Reading a nanobody interface with BolA-like protein 3

The starting design is a nanobody that lays its CDR3 loop along a strand of its target, BolA-like protein 3 from Rhabditidae, while CDR2 rests against a helix. All structures and effects on binding described here come from computational prediction, not from laboratory measurement.

Target: MIRSARQALFASFRLHSSCCGHELTAAEQKMKEMLEKGIEGCTKVEVHDISNGCGSMYDVVVEATSFKGKAKVAQHKIVTGILREQIKDMHGLTIKTKAAS

Starting design: EVQLVESGGGLVQPGGSLRLSCAASGRLSSASPMAWYRQAPGKGRELVAGIYLVDMIHYADSVKGRFTISRDNAKNTLYLQMNSLRPEDTAVYYCAASRRFVVVFRGSADGYFDYWGQGTLVTVSS

Backbone model:
């Protein structure tokens, strides 16, 4: 049982490597929660690691009522502003936003 | 469609300067992501500098402080001012643009860009 600390680490590593696309990684979940907290009126938030779990590339989708009346660039800057610290470790991301009715 | 045409490459001595231009035709907004990439002989294509979200600018570490990216929206032209050039800056330089709202910071994440110019050669040599 105590020796399985390395086993638990390997199980976590293999799950992360073999389960890309089924479960949110800790990074995906954290960013999703940051966006939900930071953007008023969120109706949809998706964060997907598209680098096969390497944490280097992400797709971000946000729909929110608070985006109504804002130019697309302003909506995107809200997203990048909230994720400012996480972006420092990325190679890239795509951003899609929509004003929810 | 979007067409991108680079110009301004050439032979320059170490320590010299060049200014690259990329004339864009077709539908690009001032918010469209645009970037400069380069490819040295025998190497993969790598990001040099990008301009995103109108005014969000990123440079590769190897060029920071020496290169300046800018965009003239009235002329639909992207620029790269290259100062203090070194032999390792020798490469074909490519202009890239995307219709997707992408931000690229590192490496060869060139799959995010939809449109590419044919490139302009910069040779830094004595």
């Amino acid at each position: 049982m105590i020796r399985s600390a390395r086993q638990a680490l390997f199980a976590s590593f293999r799950l992360h490597s073999s389960c890309c696309g089924h479960e949110l990684t800790a990074a995906e979940q954290k960013m999703k929660e940051m966006l939900e907290k930071g953007i008023e009126g969120c109706t949809k938030v998706e964060v997907h690691d598209i680098s096969n779990g390497c944490g280097s590339m992400y797709d971000v989708v946000v729909e929110a009522t608070s985006f109504k009346g804002k130019a697309k660039v302003a909506q995107h800057k809200i997203v990048t502003g909230i994720l400012r610290e996480q972006i420092k470790d990325m190679h890239g991301l795509t951003i899609k936003t929509k004003a929810a009715s | 469609e979007v067409q991108l045409v680079e110009s301004g490459g050439g032979l320059v001595q170490p320590g010299g300067s060049l200014r690259l231009s990329c004339a864009a035709s077709g539908r690009l907004s001032s918010a469209s992501p645009m970037a400069w990439y380069r490819q040295a002989p025998g190497k993969g294509r790598e990001l040099v500098a990008g301009i995103y979200l109108v005014d969000m600018i990123h440079y590769a570490d190897s060029v920071k402080g020496r290169f300046t990216i800018s965009r003239d929206n009235a002329k639909n032209t992207l620029y790269l001012q290259m100062n203090s050039l070194r032999p390792e800056d020798t490469a074909v330089y490519y202009c890239a643009a995307s219709r997707r709202f992408v931000v690229v910071f590192r490496g060869s994440a060139d799959g995010y860009f939809d449109y590419w110019g044919q490139g302009t050669l910069v040779t830094v040599s004595s």

Numbering is sequential along each chain, with no antibody scheme. Binder Phe101, Val103, Phe105 and Arg106 form backbone hydrogen bonds with the target stretch from His91 to Ile95. Each step alters the parent, meaning the best design so far, and is compared with it.

What does p.Val102Ile do in CDR3, where valine lies against target Thr94?

Result: The prediction is essentially unchanged, and the parent stays. Isoleucine meets the same threonine, so its extra carbon seems to be accommodated without benefit.

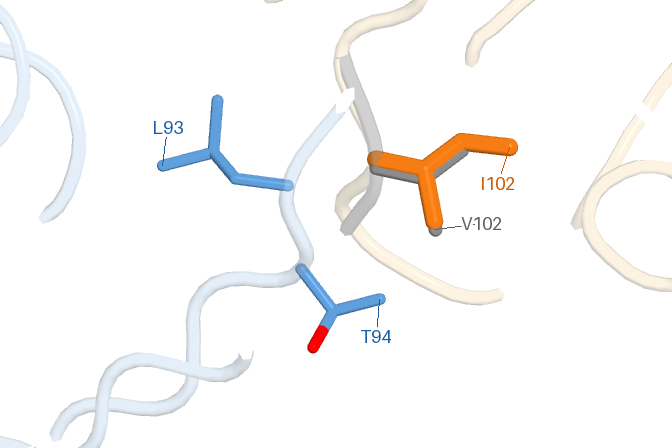
The change p.Val102Ile beside target Leu93 and Thr94, with the old side chain gray, the new one orange and target residues blue. Throughout, dashed lines are the polar contacts of just the one model drawn; only those that persist from model to model count as bonds in the text.

How does p.Phe101Leu fare, one position earlier?

Result: It comes out behind in the prediction and is dropped. Phenylalanine rests on target His76 while its backbone bonds to Ile95. Leucine may fit that surface less well, but the variant cannot be placed reliably enough to tell.

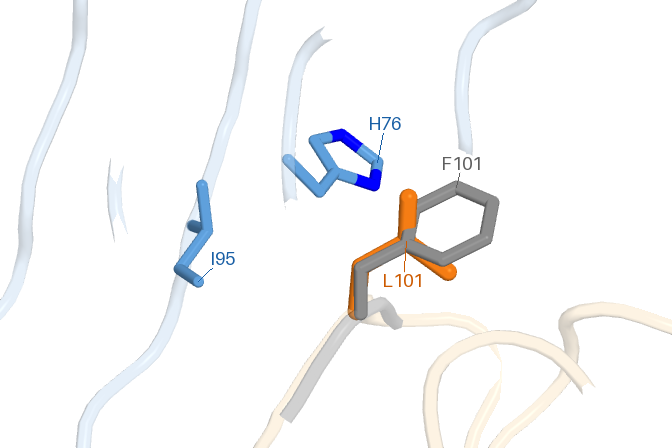
The change p.Phe101Leu with target His76 and Ile95.

What follows when p.Asp55Leu makes a charged CDR2 position hydrophobic?

Result: The modelled interface deteriorates, so aspartate stays. It forms a salt bridge with Lys77 on the target helix. Leucine's placement is uncertain, but it cannot supply that charge, which probably accounts for the loss.

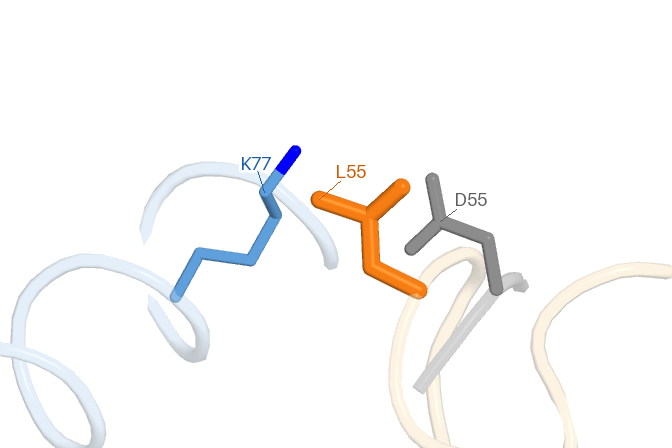
The change p.Asp55Leu with target Lys77.

Back in CDR3, what is the effect of p.Arg106Pro?

Result: This variant is expected to be a much weaker binder and is set aside. Arginine hydrogen-bonds to the backbone of target Lys88 and Met90, leans on His91 and pairs with it backbone to backbone. No dependable pose emerges for proline, whose missing amide hydrogen and short, rigid ring plausibly disrupt this arrangement.

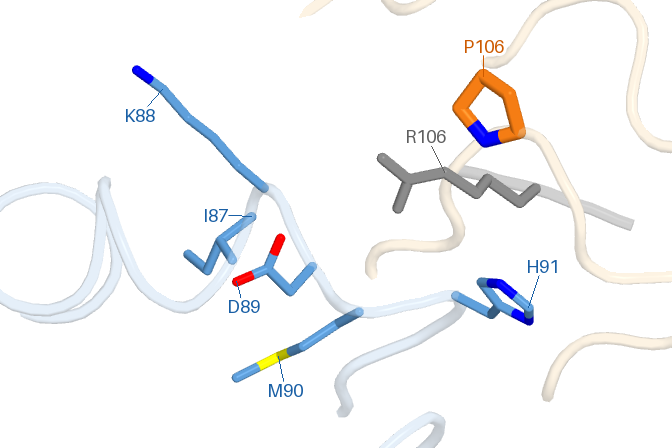
The change p.Arg106Pro with target Lys88, Met90 and His91.

How does the design respond to p.Val104Ser, which puts a small polar group in CDR3?

Result: It underperforms badly in silico, and valine is kept. Valine only grazes target His91 and Gly92, and serine's position is unresolved, so the contacts do not explain the loss. Valine's preference for an extended backbone may matter.

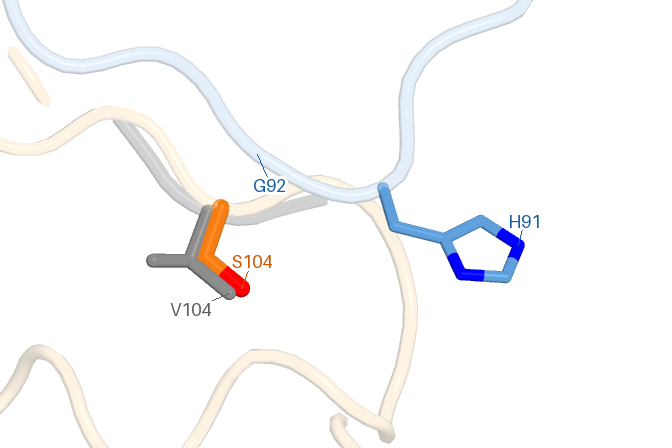
The change p.Val104Ser with target His91 and Gly92.

What if p.Arg106Lys exchanges one positive side chain for another?

Result: The two come out about level in the prediction, and the parent stands. Lysine keeps the packing and backbone bond with target His91 but loses the bonds to Lys88 and Met90, suggesting that those are dispensable here.

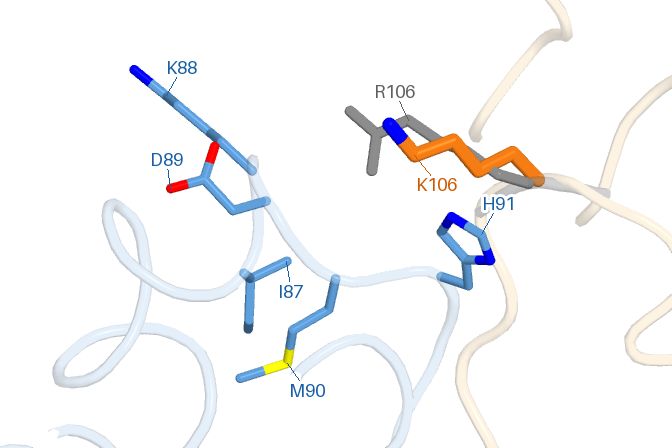
The change p.Arg106Lys with target Lys88, Met90 and His91.

What comes of p.Ala31Lys/p.Arg106Leu, adding a charge in CDR1 and removing one in CDR3?

Result: The pair is expected to reduce affinity sharply, and neither change is kept. Binder Ala31 only brushes target Val73, whereas Arg106 engages the region around target His91. Crowding by lysine or the loss of a long polar side chain could be responsible, but the pose is uncertain and the effects cannot be separated.

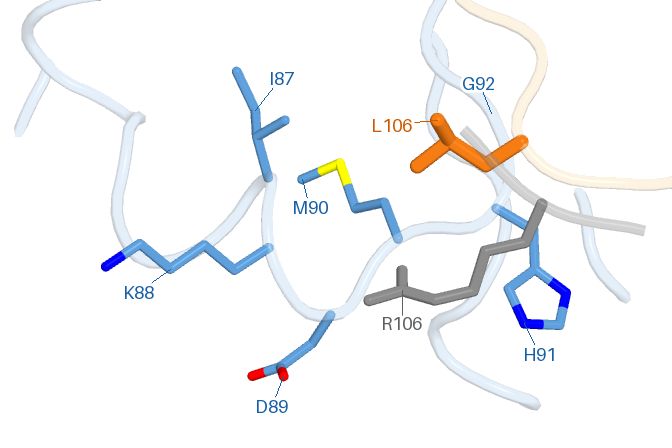
The change p.Arg106Leu with target Lys88, Met90 and His91.

How does an aromatic ring do at that CDR3 site, with p.Arg106Tyr?

Result: Tyrosine underperforms in silico, and arginine remains. The new contacts are unclear. Since lysine is tolerated, the target surface around His91 may prefer a flexible, positive side chain, which would suit exposed backbone carbonyls.

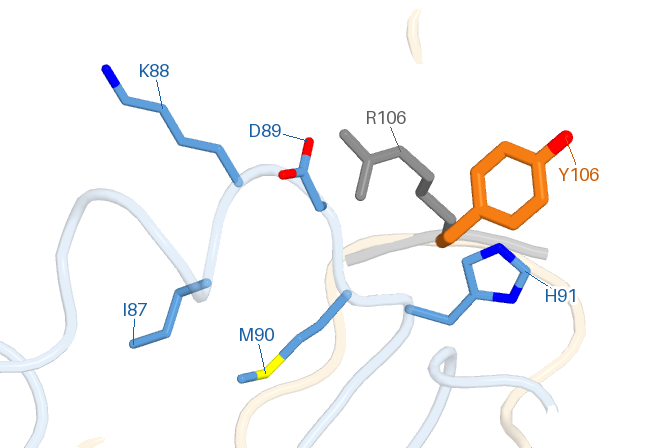
The change p.Arg106Tyr with target Lys88, Met90 and His91.

What difference does the hydroxyl added by p.Phe105Tyr make?

Result: A weaker binder is expected, so the parent stays. This CDR3 phenylalanine sits against target Ile87, His91 and Leu93. Tyrosine has no trustworthy placement, but its hydroxyl could be too bulky or too polar for that largely hydrophobic patch.

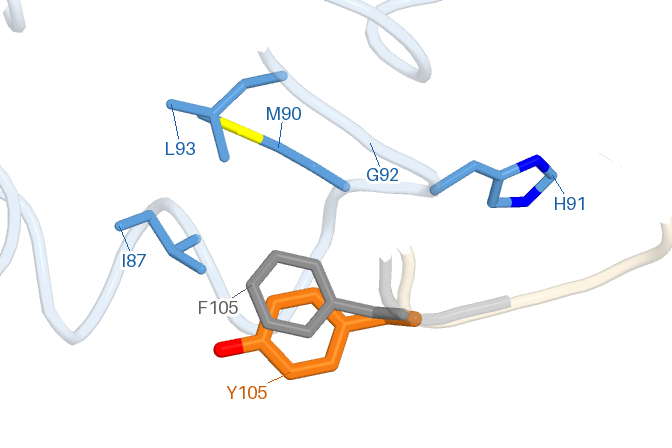
The change p.Phe105Tyr with target Ile87, His91 and Leu93.

What happens when p.Leu53Arg/p.Tyr112Trp enlarges side chains in both CDR2 and CDR3?

Result: The modelled interface deteriorates severely, and both changes are discarded. In the parent, Leu53 lies on target His76 and Lys77, while Tyr112 covers target Ile50, Met57, Gly92 and Thr94. Arginine might be repelled by the lysine, or tryptophan might be too large. The variant's pose is unreliable, and neither change can be singled out.

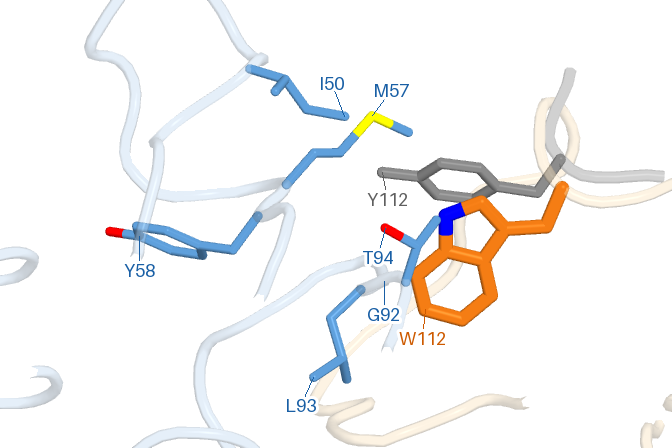
The change p.Tyr112Trp, laid onto the parent's pose, with target Ile50, Met57, Gly92 and Thr94.

Where does p.Asp55Pro, a rigid residue in CDR2, leave the design?

Result: It falls behind in the prediction and is not retained. Its geometry is uncertain, but proline, like leucine, cannot form the salt bridge to target Lys77. Lost charge is the simplest shared explanation.

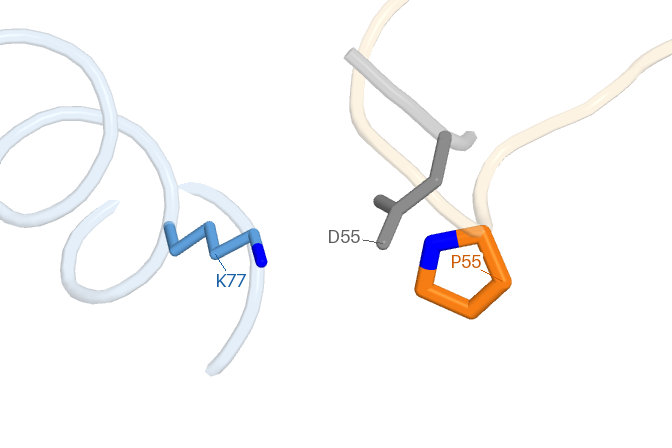
The change p.Asp55Pro with target Lys77.

What does p.Ala109Leu do at the fringe of the CDR3 contact?

Result: It is expected to reduce affinity, so alanine stays. Alanine just reaches target Met57, and leucine cannot be located with confidence. Space may be limited, though the contacts do not establish this.

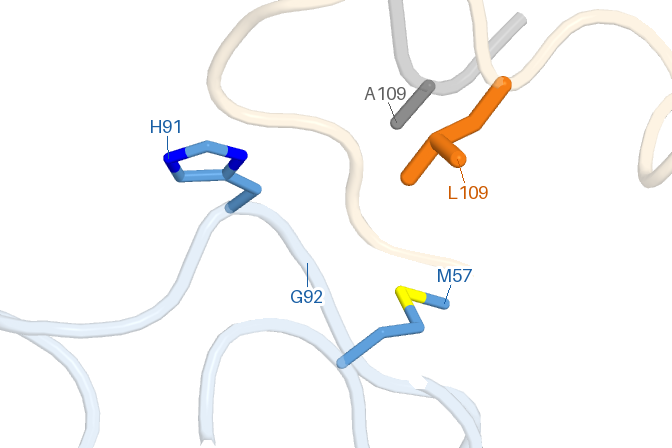
The change p.Ala109Leu with target Met57, His91 and Gly92.

How does the combination p.Asp55Gly/p.Phe105Tyr behave?

Result: It comes out far behind in the prediction and is dropped. No clear pose is available, but glycine cannot keep the salt bridge to target Lys77, and tyrosine alters the ring that meets target Ile87. The loss exceeds that from tyrosine alone, suggesting that glycine adds a cost.

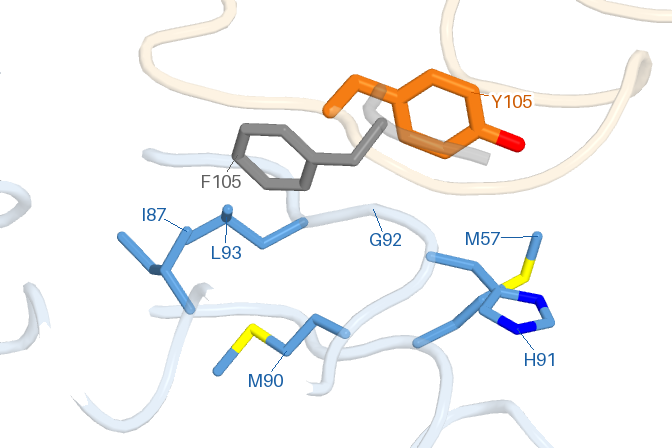
The change p.Phe105Tyr, laid onto the parent's pose, with target Ile87, His91 and Leu93.

What does an extra carbon do in the paired stretch of CDR3, with p.Val103Ile?

Result: The modelled interface improves, and this variant becomes the parent. Like valine, isoleucine packs against target Leu93 and bonds to its backbone. No new partner explains the gain, but the larger side chain may fill the hydrophobic contact better while still favoring a strand shape.

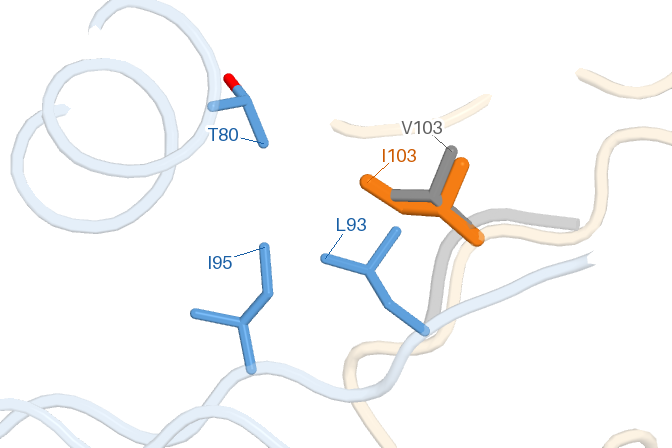
The change p.Val103Ile with target Thr80, Leu93 and Ile95.

With binder Ile103 in place, how does p.Phe101Met compare?

Result: It outperforms the parent in silico and is carried forward. Methionine keeps the contact with target His76 and the backbone bond to Ile95, and now also packs against Ile95. Its unbranched, flexible chain may reach where phenylalanine and leucine cannot. Elsewhere, binder Ala31 takes over from Val54 against target Val73, and binder Phe105 loses contact with target Leu93.

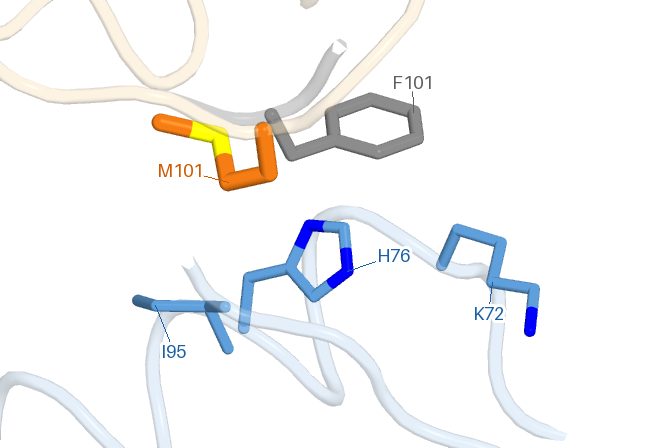
The change p.Phe101Met with target Lys72, His76 and Ile95.

What happens when p.Phe105Val/p.Tyr112Arg replaces two aromatic residues in CDR3?

Result: The pair is expected to enhance affinity, and both changes are kept. Valine gives up target Ile87 but retains the packing and backbone bond with His91. Binder Tyr112 rests only on target Met57 in this parent; arginine keeps that contact and adds a salt bridge to target Asp59 and a hydrogen bond to Thr94. Binder Ala109 also settles onto target Met57, and binder Arg106 regains a bond to the backbone of target Lys88. The new polar contacts are a plausible reason for the gain, although neither change is tested alone.

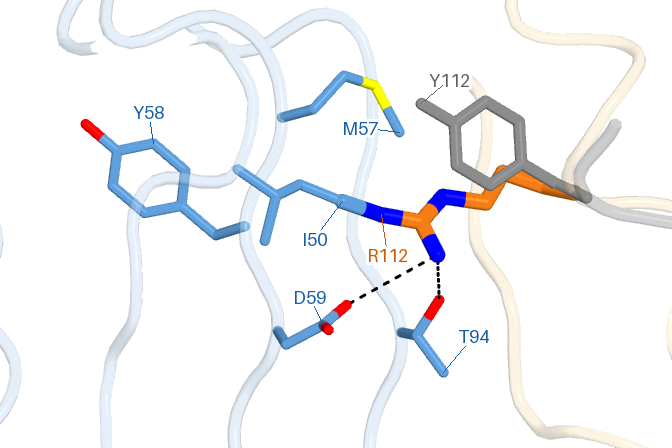
The change p.Tyr112Arg with target Met57, Asp59 and Thr94.

The best design of the series carries p.Phe101Met/p.Val103Ile/p.Phe105Val/p.Tyr112Arg. It comes out far ahead of the start in the prediction, with a confidently modelled interface.

Final design: EVQLVESGGGLVQPGGSLRLSCAASGRLSSASPMAWYRQAPGKGRELVAGIYLVDMIHYADSVKGRFTISRDNAKNTLYLQMNSLRPEDTAVYYCAASRRMVIVVRGSADGRFDYWGQGTLVTVSS

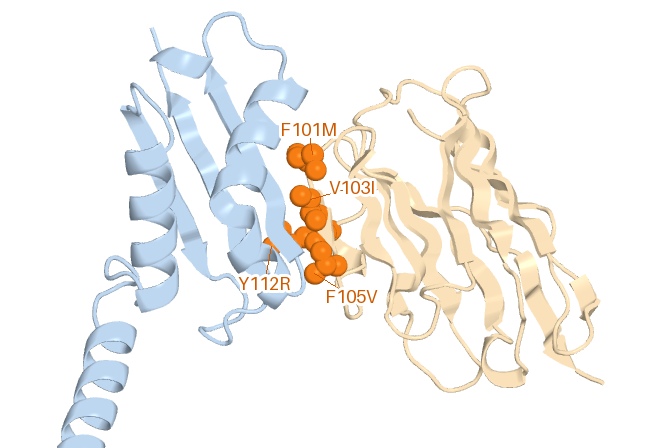
The whole final complex, with the target pale blue, the binder pale orange and side chains that differ from the start as orange spheres.

Against this target, the predictions favor a CDR3 whose backbone pairs with the target from His91 to Ile95. On the binder, that means flexible methionine at 101, valine or isoleucine at 102, isoleucine at 103, valine at 104 and arginine or lysine at 106. Valine at 105 works alongside arginine at 112, which reaches target Asp59. In CDR2, hydrophobic Leu53 covers the target helix, and acidic Asp55 pairs with target Lys77.

The predictions disfavor removing the binder's charge at 55, placing proline or tyrosine at 106, and using leucine at 101 or 109, serine at 104 or tyrosine at 105. Overall, they reward preserving the backbone pairing and charged anchors while refining the side chains around them.